Designing a minibinder for an NTF2 family protein from Maritalea

The target is a nuclear transport factor 2 family protein from Maritalea, or possibly one domain of it: MSMRMHQTLLDLERAILAPNNRANTDFLMNMLTSDFLEVGASGTRYTRANIIEHLREKPGFDGPRSIENFFAKQLSEDTWIVNYRIPETSTQRTSIWQKRGGEWKMRFHQGTVEQKNKALSH

The starting design is a minibinder of 64 residues: DEDEEREERLLRELRRSLERDPEFRRILRPAVREYRRAYGRGSPRAFREFLRDVYVDYEHTLPF

The predicted pose of the binder on its target:
């Protein structure tokens, strides 16, 4: 079960990061809860609605992003937390997934820029 | 090696963003002007590292 959910959540995170899905309003409306909140890597707060507006004008990265060190843990029957790294932007990512109406949807996402000093050591 | 491959991929994506992302174009132009004012011609490697930093910093301002 937990191995199946680990793979399921990893696949869902990959889908959200895919460039084709970033421009897809129906995909985002279906994958994010209505009360979704993101705190972006710069500190900007995003709602489900303004992510769509933002990405229409500023599409950004057009290639797939890598996921390293994917971690997933169940917090309750209907809630999971995940954490992973995106090496292309040197950011740590945290998401909370909730089961709503029988479907897993992203409730929260946060990006954190890695400190440059920590990235220098081997 | 890995670092050179990652840099080349980022430079390709930077060029693609210049074609498709008007806001990135708007940000990059004055950043390049400021770089030239401060450092003149600079080395090709230093300039590429500067471009990478501008691009990654821009990506930090986007959702996801």
């Amino acid at each position: 079960m937990s191995m199946r959910m680990h793979q399921t959540l990893l696949d869902l995170e990959r889908a959200i990061l895919a460039p084709n899905n970033r421009a897809n309003t129906d995909f985002l409306m279906n994958m994010l809860t209505s009360d979704f909140l993101e705190v972006g890597a710069s500190g900007t707060r995003y709602t489900r609605a303004n992510i769509i507006e933002h990405l229409r004008e500023k599409p950004g990265f057009d290639g797939p992003r890598s996921i390293e060190n994917f971690f997933a843990k169940q917090l309750s029957e209907d809630t999971w937390i995940v954490n992973y790294r995106i090496p292309e932007t040197s950011t740590q990512r945290t998401s909370i997934w909730q089961k709503r109406g029988g479907e897993w949807k992203m409730r929260f996402h946060q990006g954190t820029v890695e400190q440059k000093n920590k990235a220098l050591s081997h | 090696d890995e670092d050179e491959e990652r840099e080349e991929r980022l430079l390709r994506e930077l060029r693609r963003s210049l074609e498709r992302d008007p806001e990135f174009r708007r940000i990059l132009r004055p950043a390049v002007r400021e770089y030239r004012r401060a450092y003149g011609r600079g080395s090709p490697r230093a300039f590429r590292e500067f471009l990478r930093d501008v691009y990654v910093d821009y990506e930090h301002t986007l959702p996801f």

The site on the target includes helix residues such as Ile51 and His54, strand residues such as Glu38, Tyr46, Met106 and His109, and the loops around Lys58 to Arg65 and Pro87 to Thr89. The binder has three helices and ends in a short tail of Leu62, Pro63 and Phe64. All structures and binding outcomes here come from computation, and none has been measured. Each design is made from, and compared with, the best one so far, called the baseline.

1. What does Pro63Lys do in the binder's tail? The design scores far below the baseline, and the model cannot place it reliably on the target. Pro63 lies against the target's Tyr46, Ile51, His54 and Leu55, and its backbone forms a hydrogen bond with the target's Arg22. Proline is compact and restricts the backbone, so a long, flexible, charged lysine probably spoils both the shape of the tail and its fit to this largely nonpolar patch.

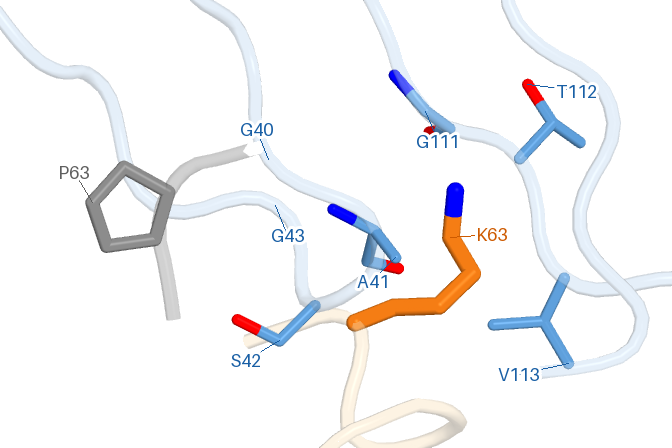
Pro63Lys is laid onto the baseline's pose near target Ala41, Ser42 and Val113, with the old side chain in gray, the new one in orange and target residues in blue. Only one of the repeated predictions is pictured each time, with dashes for its possible hydrogen bonds; the text counts only contacts that most of the models share.

2. How does the binder fare with Arg9Trp in helix 1 and Pro63Leu and Phe64Trp in the tail? It is far less likely to bind, by the model, and no dependable complex emerges. Arg9 has no lasting contact to lose, but Phe64 sits in a pocket made by the target's Ile16, Leu32, Phe36, Ile51, Met106 and His109. Both tail mutations keep nonpolar character while adding bulk, which may upset a close fit. The three effects cannot be separated.

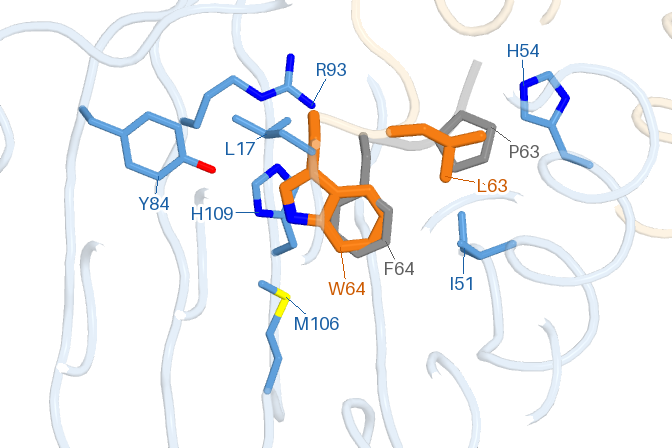
Phe64Trp and Pro63Leu are shown with target Ile51, His54, Met106 and His109.

3. What follows from Leu62Ala, at the start of the tail? Predicted affinity decreases sharply, and the binder's position becomes uncertain. Leu62 rests against the target's Lys58, a modest contact that hardly explains so large a loss. The leucine may also help hold the tail in shape, a job that alanine's methyl group could be too small to do.

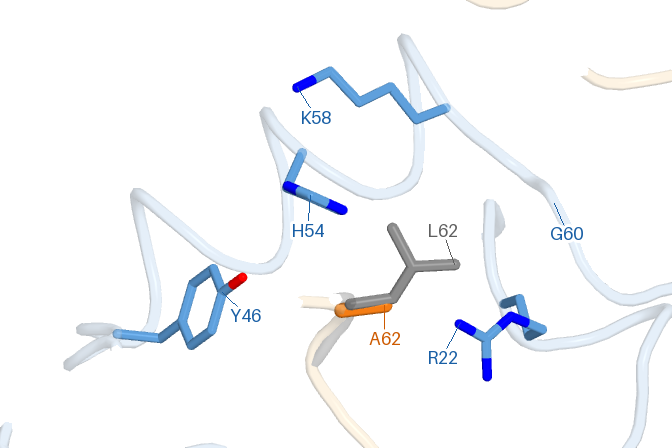
Leu62Ala is shown with target Tyr46, His54 and Lys58.

4. What is the effect of Asp21Leu, in the loop after helix 1? The design underperforms the baseline in silico. Asp21 touches the target's Lys58 and Pro59 and forms a hydrogen bond with the backbone of its Gly60. Leucine cannot make that bond and lies against the target's Gly60 and Phe61 instead. The binder's Glu13 also loses contact with target Phe61, and the binder's Arg16 loses its salt bridge to target Asp62. The polar side chain seems to help align helix 1 with this target loop.

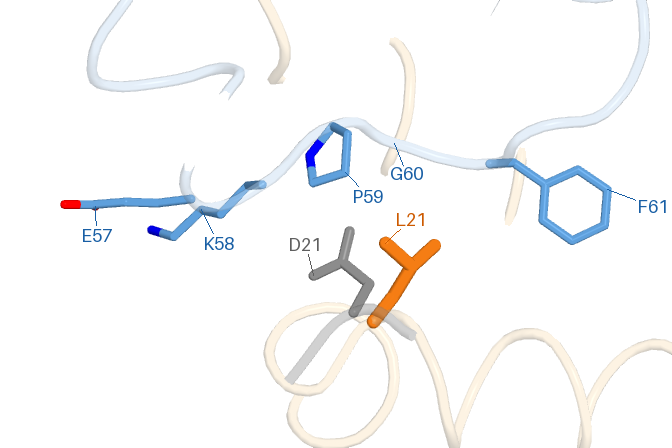
Asp21Leu is shown with target Lys58, Pro59, Gly60 and Phe61.

5. What happens when Arg9Tyr, Asp21Val and Phe64Asp are combined? The design scores far below the baseline, with no trustworthy placement. Valine, like leucine, lacks Asp21's hydrogen-bonding group. Aspartate at 64 would put a charge into a mostly hydrophobic pocket, close to the target's acidic Glu38. That is a plausible main cause, though it is not tested alone.

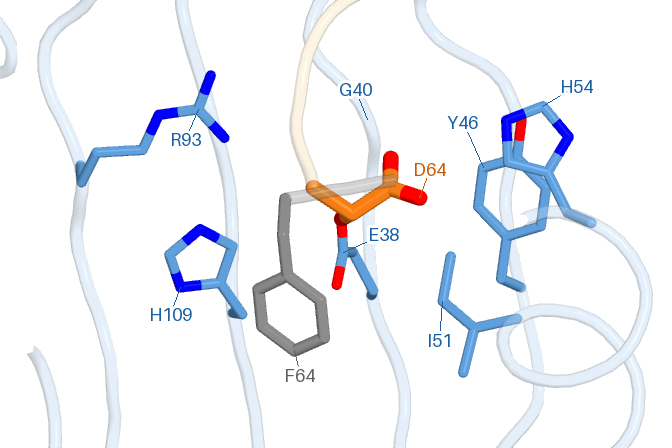
Phe64Asp is shown with target Glu38, Ile51, Arg93 and His109.

6. How does Glu13Asp, in helix 1, compare? Predicted affinity increases. The shorter side chain keeps its charge and its contact with the target's Phe61, and now also meets the target's Gly63. In the tail, the backbone of Phe64 gains a hydrogen bond to target Arg22. A slightly different seating of the binder may account for the gain. This design, with Asp13, becomes the baseline.

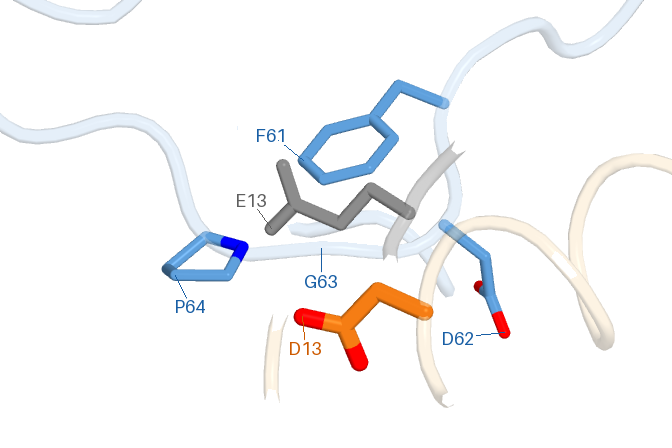
Glu13Asp is shown with target Phe61, Asp62 and Gly63.

7. What comes of the reversal Asp13Glu, together with Tyr39Glu in helix 2 and Glu59Gln in helix 3? The design outperforms the baseline in silico. Glu59 has a salt bridge with the target's Arg65, a hydrogen bond to the backbone of its Phe61, and contacts with its Phe61 and Thr89. The neutral Gln59 has just a hydrogen bond to Arg65. The restored Glu13 takes up the salt bridge with Arg65, although it also comes near the target's similarly charged Asp62. The binder's Arg6 now reaches target Pro87 and pairs with target Glu88, while the binder's Leu10 and Ser17 leave target Phe61. Position 39 stays off the interface. Helix 1 appears to have found a more favorable set of partners, but no single mutation can be credited. All three pass into the new baseline.

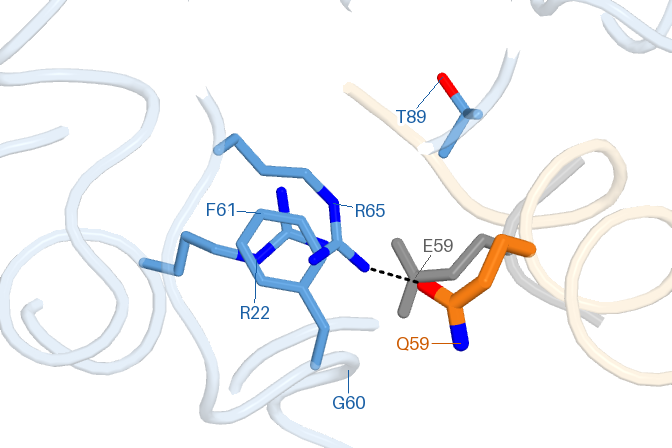
Glu59Gln is shown with target Phe61, Arg65 and Thr89.

8. What does Phe64Met do at the binder's last residue? The design scores about level with the baseline. Methionine keeps the ring's contacts with the target's Ile16, Phe36, Ile51, Met106 and His109, as well as the backbone hydrogen bond to Glu38. It adds contact with Glu38 and a backbone hydrogen bond to target Arg22. The pocket apparently accepts a flexible nonpolar chain as readily as an aromatic ring. The baseline keeps Phe64.

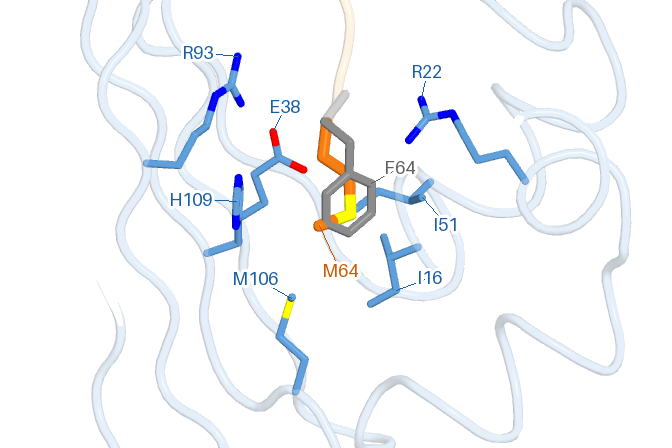
Phe64Met is shown with target Ile16, Arg22, Glu38, Ile51, Met106 and His109.

9. And what if Phe64Met comes with Leu28Tyr in helix 2 and Gly42Thr in the loop after it? This design is more likely to bind, by the model. Met64 sits much as in design 8, though without touching target Ile51, and neither position 28 nor position 42 engages the target before or after. Since Phe64Met alone makes little difference, the gain seems to need one or both of the other mutations. The contacts do not explain it, and an effect on the binder's own fold is only a guess. The baseline now takes Tyr28, Thr42 and Met64.

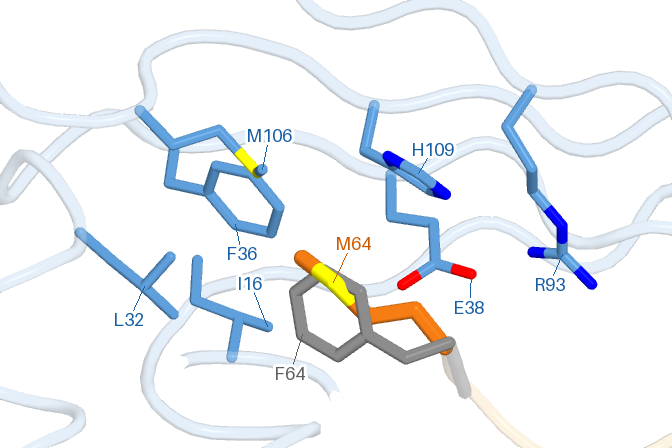
Phe64Met is shown with target Ile16, Phe36, Glu38, Met106 and His109.

10. How do Glu23Asp in helix 2 and Pro63Met and Met64Leu in the tail fare together? Predicted affinity decreases steeply, and the model settles on no reliable complex. Glu23 lies against the target's Lys58, which a shorter aspartate may not reach, and branched leucine may fill the pocket differently from methionine. Proline's loss is a strong suspect, because replacing it alone has a similar result in design 1, but the blame may be shared.

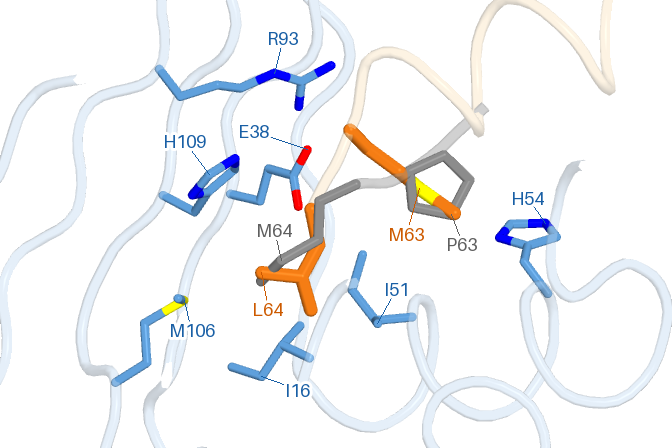
Met64Leu and Pro63Met are shown with target Ile16, Ile51, His54 and Met106.

11. What is the result of Val56Leu, in helix 3? The design scores below the baseline. Both side chains rest on the target's Thr89, and the differences appear in helix 1. The binder's Arg6 loses its salt bridge with target Glu88 and comes near the positive charge of target Arg85. The binder's Leu10 also leaves Glu88, while its Glu13 picks up contacts with target Asp62 and Gly63. The larger leucine may nudge the binder away from a favorable charge pairing.

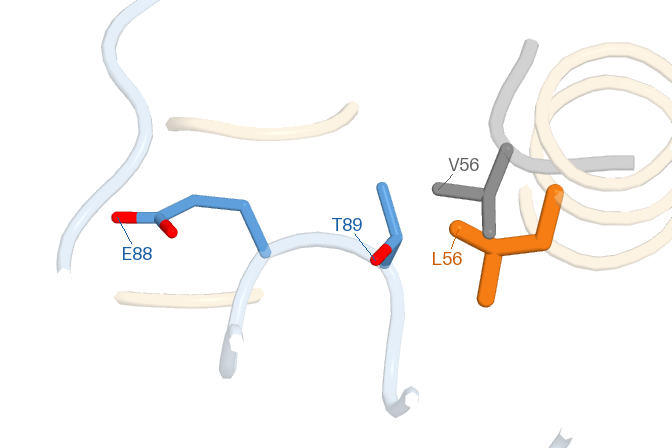
Val56Leu is shown with target Glu88 and Thr89.

12. What do Asp21Met, Thr61Ile and Met64Phe do as a group? The design underperforms badly in silico, and its placement is unreliable. Asp21 has no persistent target contact in this baseline, and Thr61, at the end of helix 3, forms a hydrogen bond to target Tyr46 through its backbone. Phenylalanine at 64 is tolerated in earlier baselines, so suspicion falls more on the two mutations that turn polar residues nonpolar. The old contacts do not settle the matter.

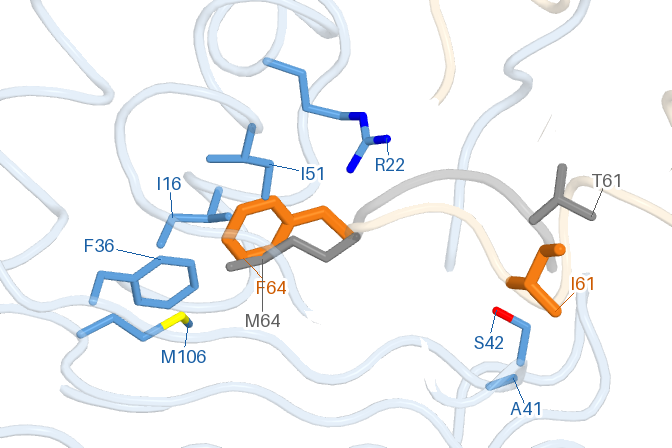
Met64Phe and Thr61Ile are shown with target Ile16, Phe36, Ala41, Ser42 and Met106.

13. How does Arg6Lys, near the start of helix 1, change things? The design is less likely to bind, by the model. Arg6 forms salt bridges with the target's Glu68 and Glu88 and lies along its Pro87 and Glu88. Lysine keeps the positive charge but only grazes Pro87. Arginine's longer reach and broad guanidinium group probably let it span acidic partners that lysine's amine cannot.

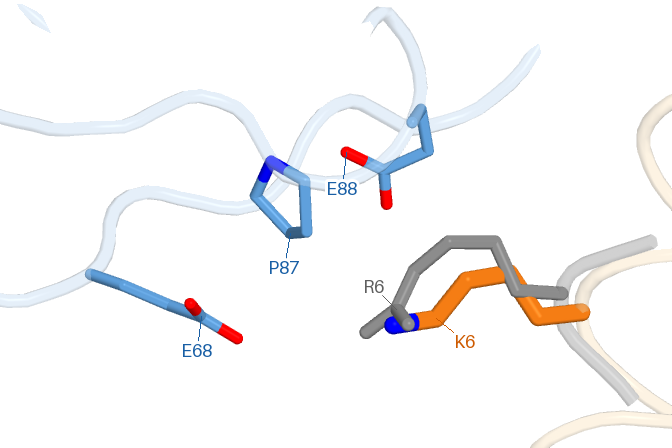
Arg6Lys is shown with target Glu68, Pro87 and Glu88.

14. What happens with Arg6Tyr, Tyr55Leu and Leu62Thr? The design falls far below the baseline in its score, with no credible binding position. Tyrosine cannot make Arg6's salt bridges. In this baseline Tyr55, in helix 3, only brushes the target's Phe61 and Arg65, and Leu62 only brushes the target's Tyr46 and His54. Design 3 suggests that Leu62 matters more than its contacts imply, so several losses may add up here.

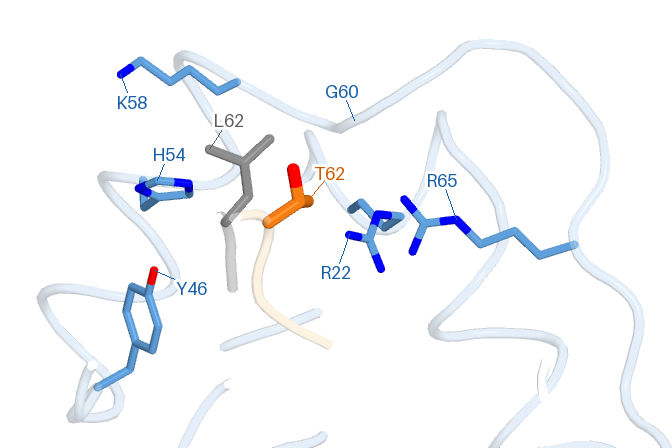
Leu62Thr is shown with target Tyr46, His54 and Lys58.

15. What is the outcome of Glu13Thr, Thr61Phe and Met64Trp? Predicted affinity decreases by a wide margin. Trp64 does enter the pocket, adding contacts with the target's Leu17 and Ile51 and a hydrogen bond to its His109, while its backbone trades target Arg22 for Arg93. Phe61 of the binder keeps the backbone bond to target Tyr46 and touches target Ser42. However, Thr13 has no salt bridge to target Arg65, the binder's Arg6 no longer lies along target Pro87 and Glu88, and the binder's Leu10 leaves Glu88. A fuller pocket may fail to offset the loosening of helix 1, or the bulkier residues may help cause it.

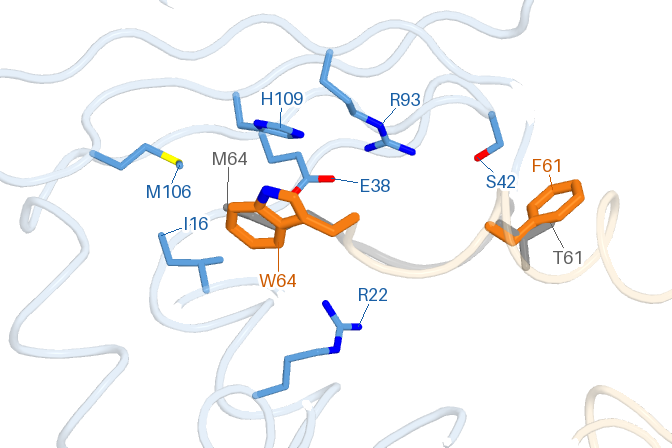
Met64Trp and Thr61Phe are shown with target Ile16, Glu38, Ser42, Arg93 and His109.

16. How does the binder respond to Arg6Thr, Glu23Val and Tyr55Phe? It is much less likely to bind, by the model, which cannot position it with any certainty. Threonine gives up Arg6's salt bridges, valine removes the acidic side chain beside target Lys58, and phenylalanine drops Tyr55's hydroxyl. The change at position 6 fits the loss seen in design 13, though the other mutations may contribute.

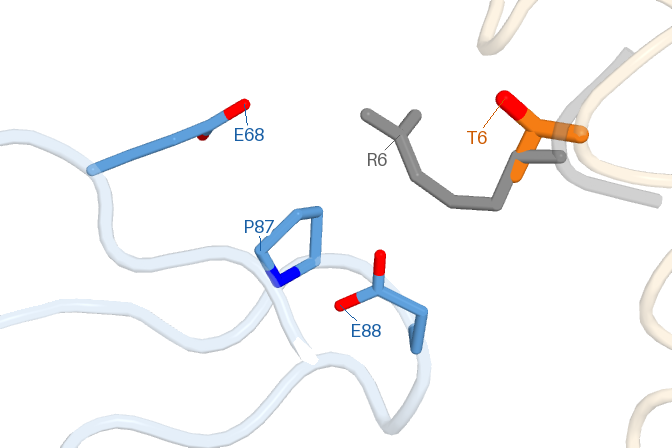
Arg6Thr is laid onto the baseline's pose beside target Glu68, Pro87 and Glu88.

The best design overall is design 9, which scores far above the start and has a confidently predicted interface. It differs from the start by Leu28Tyr, Tyr39Glu, Gly42Thr, Glu59Gln and Phe64Met.

Its sequence is: DEDEEREERLLRELRRSLERDPEFRRIYRPAVREYRRAEGRTSPRAFREFLRDVYVDYQHTLPM

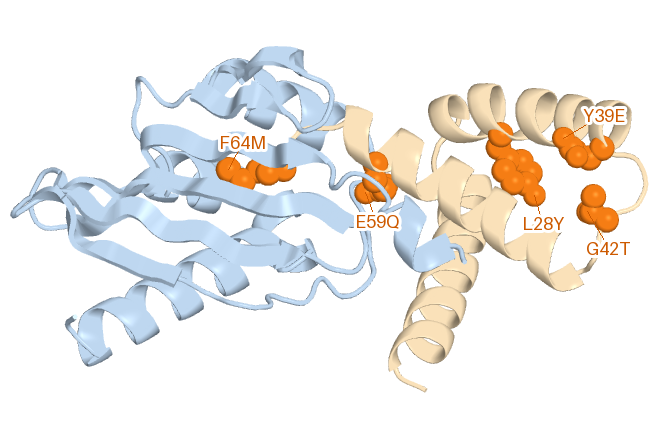
The final complex shows the target in pale blue and the binder in pale orange, with side chains that differ from the start as orange spheres.

Against this target, the predictions favor a tail of Leu62, Pro63 and either methionine or phenylalanine at 64. Proline fits against the target's Tyr46, Ile51 and His54, and residue 64 fills the pocket of Ile16, Phe36, Met106 and His109 while its backbone bonds to Glu38. Just before the tail, the binder's His60 and Thr61 make hydrogen bonds involving the backbone with target Ser42, Thr89 and Tyr46, although neither is tested alone. Valine is preferred to leucine at binder position 56, beside target Thr89.

Along helix 1, the predictions favor well-placed charges: arginine at 6 for target Glu68 and Glu88, and an acidic residue at 13, which in the final design pairs with target Arg65 alongside the hydrogen bond from the binder's Gln59. The binder's Arg16 and Arg20 pair with target Asp62.

The predictions argue against replacing Pro63 or Arg6, shrinking Leu62, or making Asp21 nonpolar. Designs with aspartate, leucine or tryptophan at 64 also do poorly, though always in company with other mutations, so those warnings are less certain.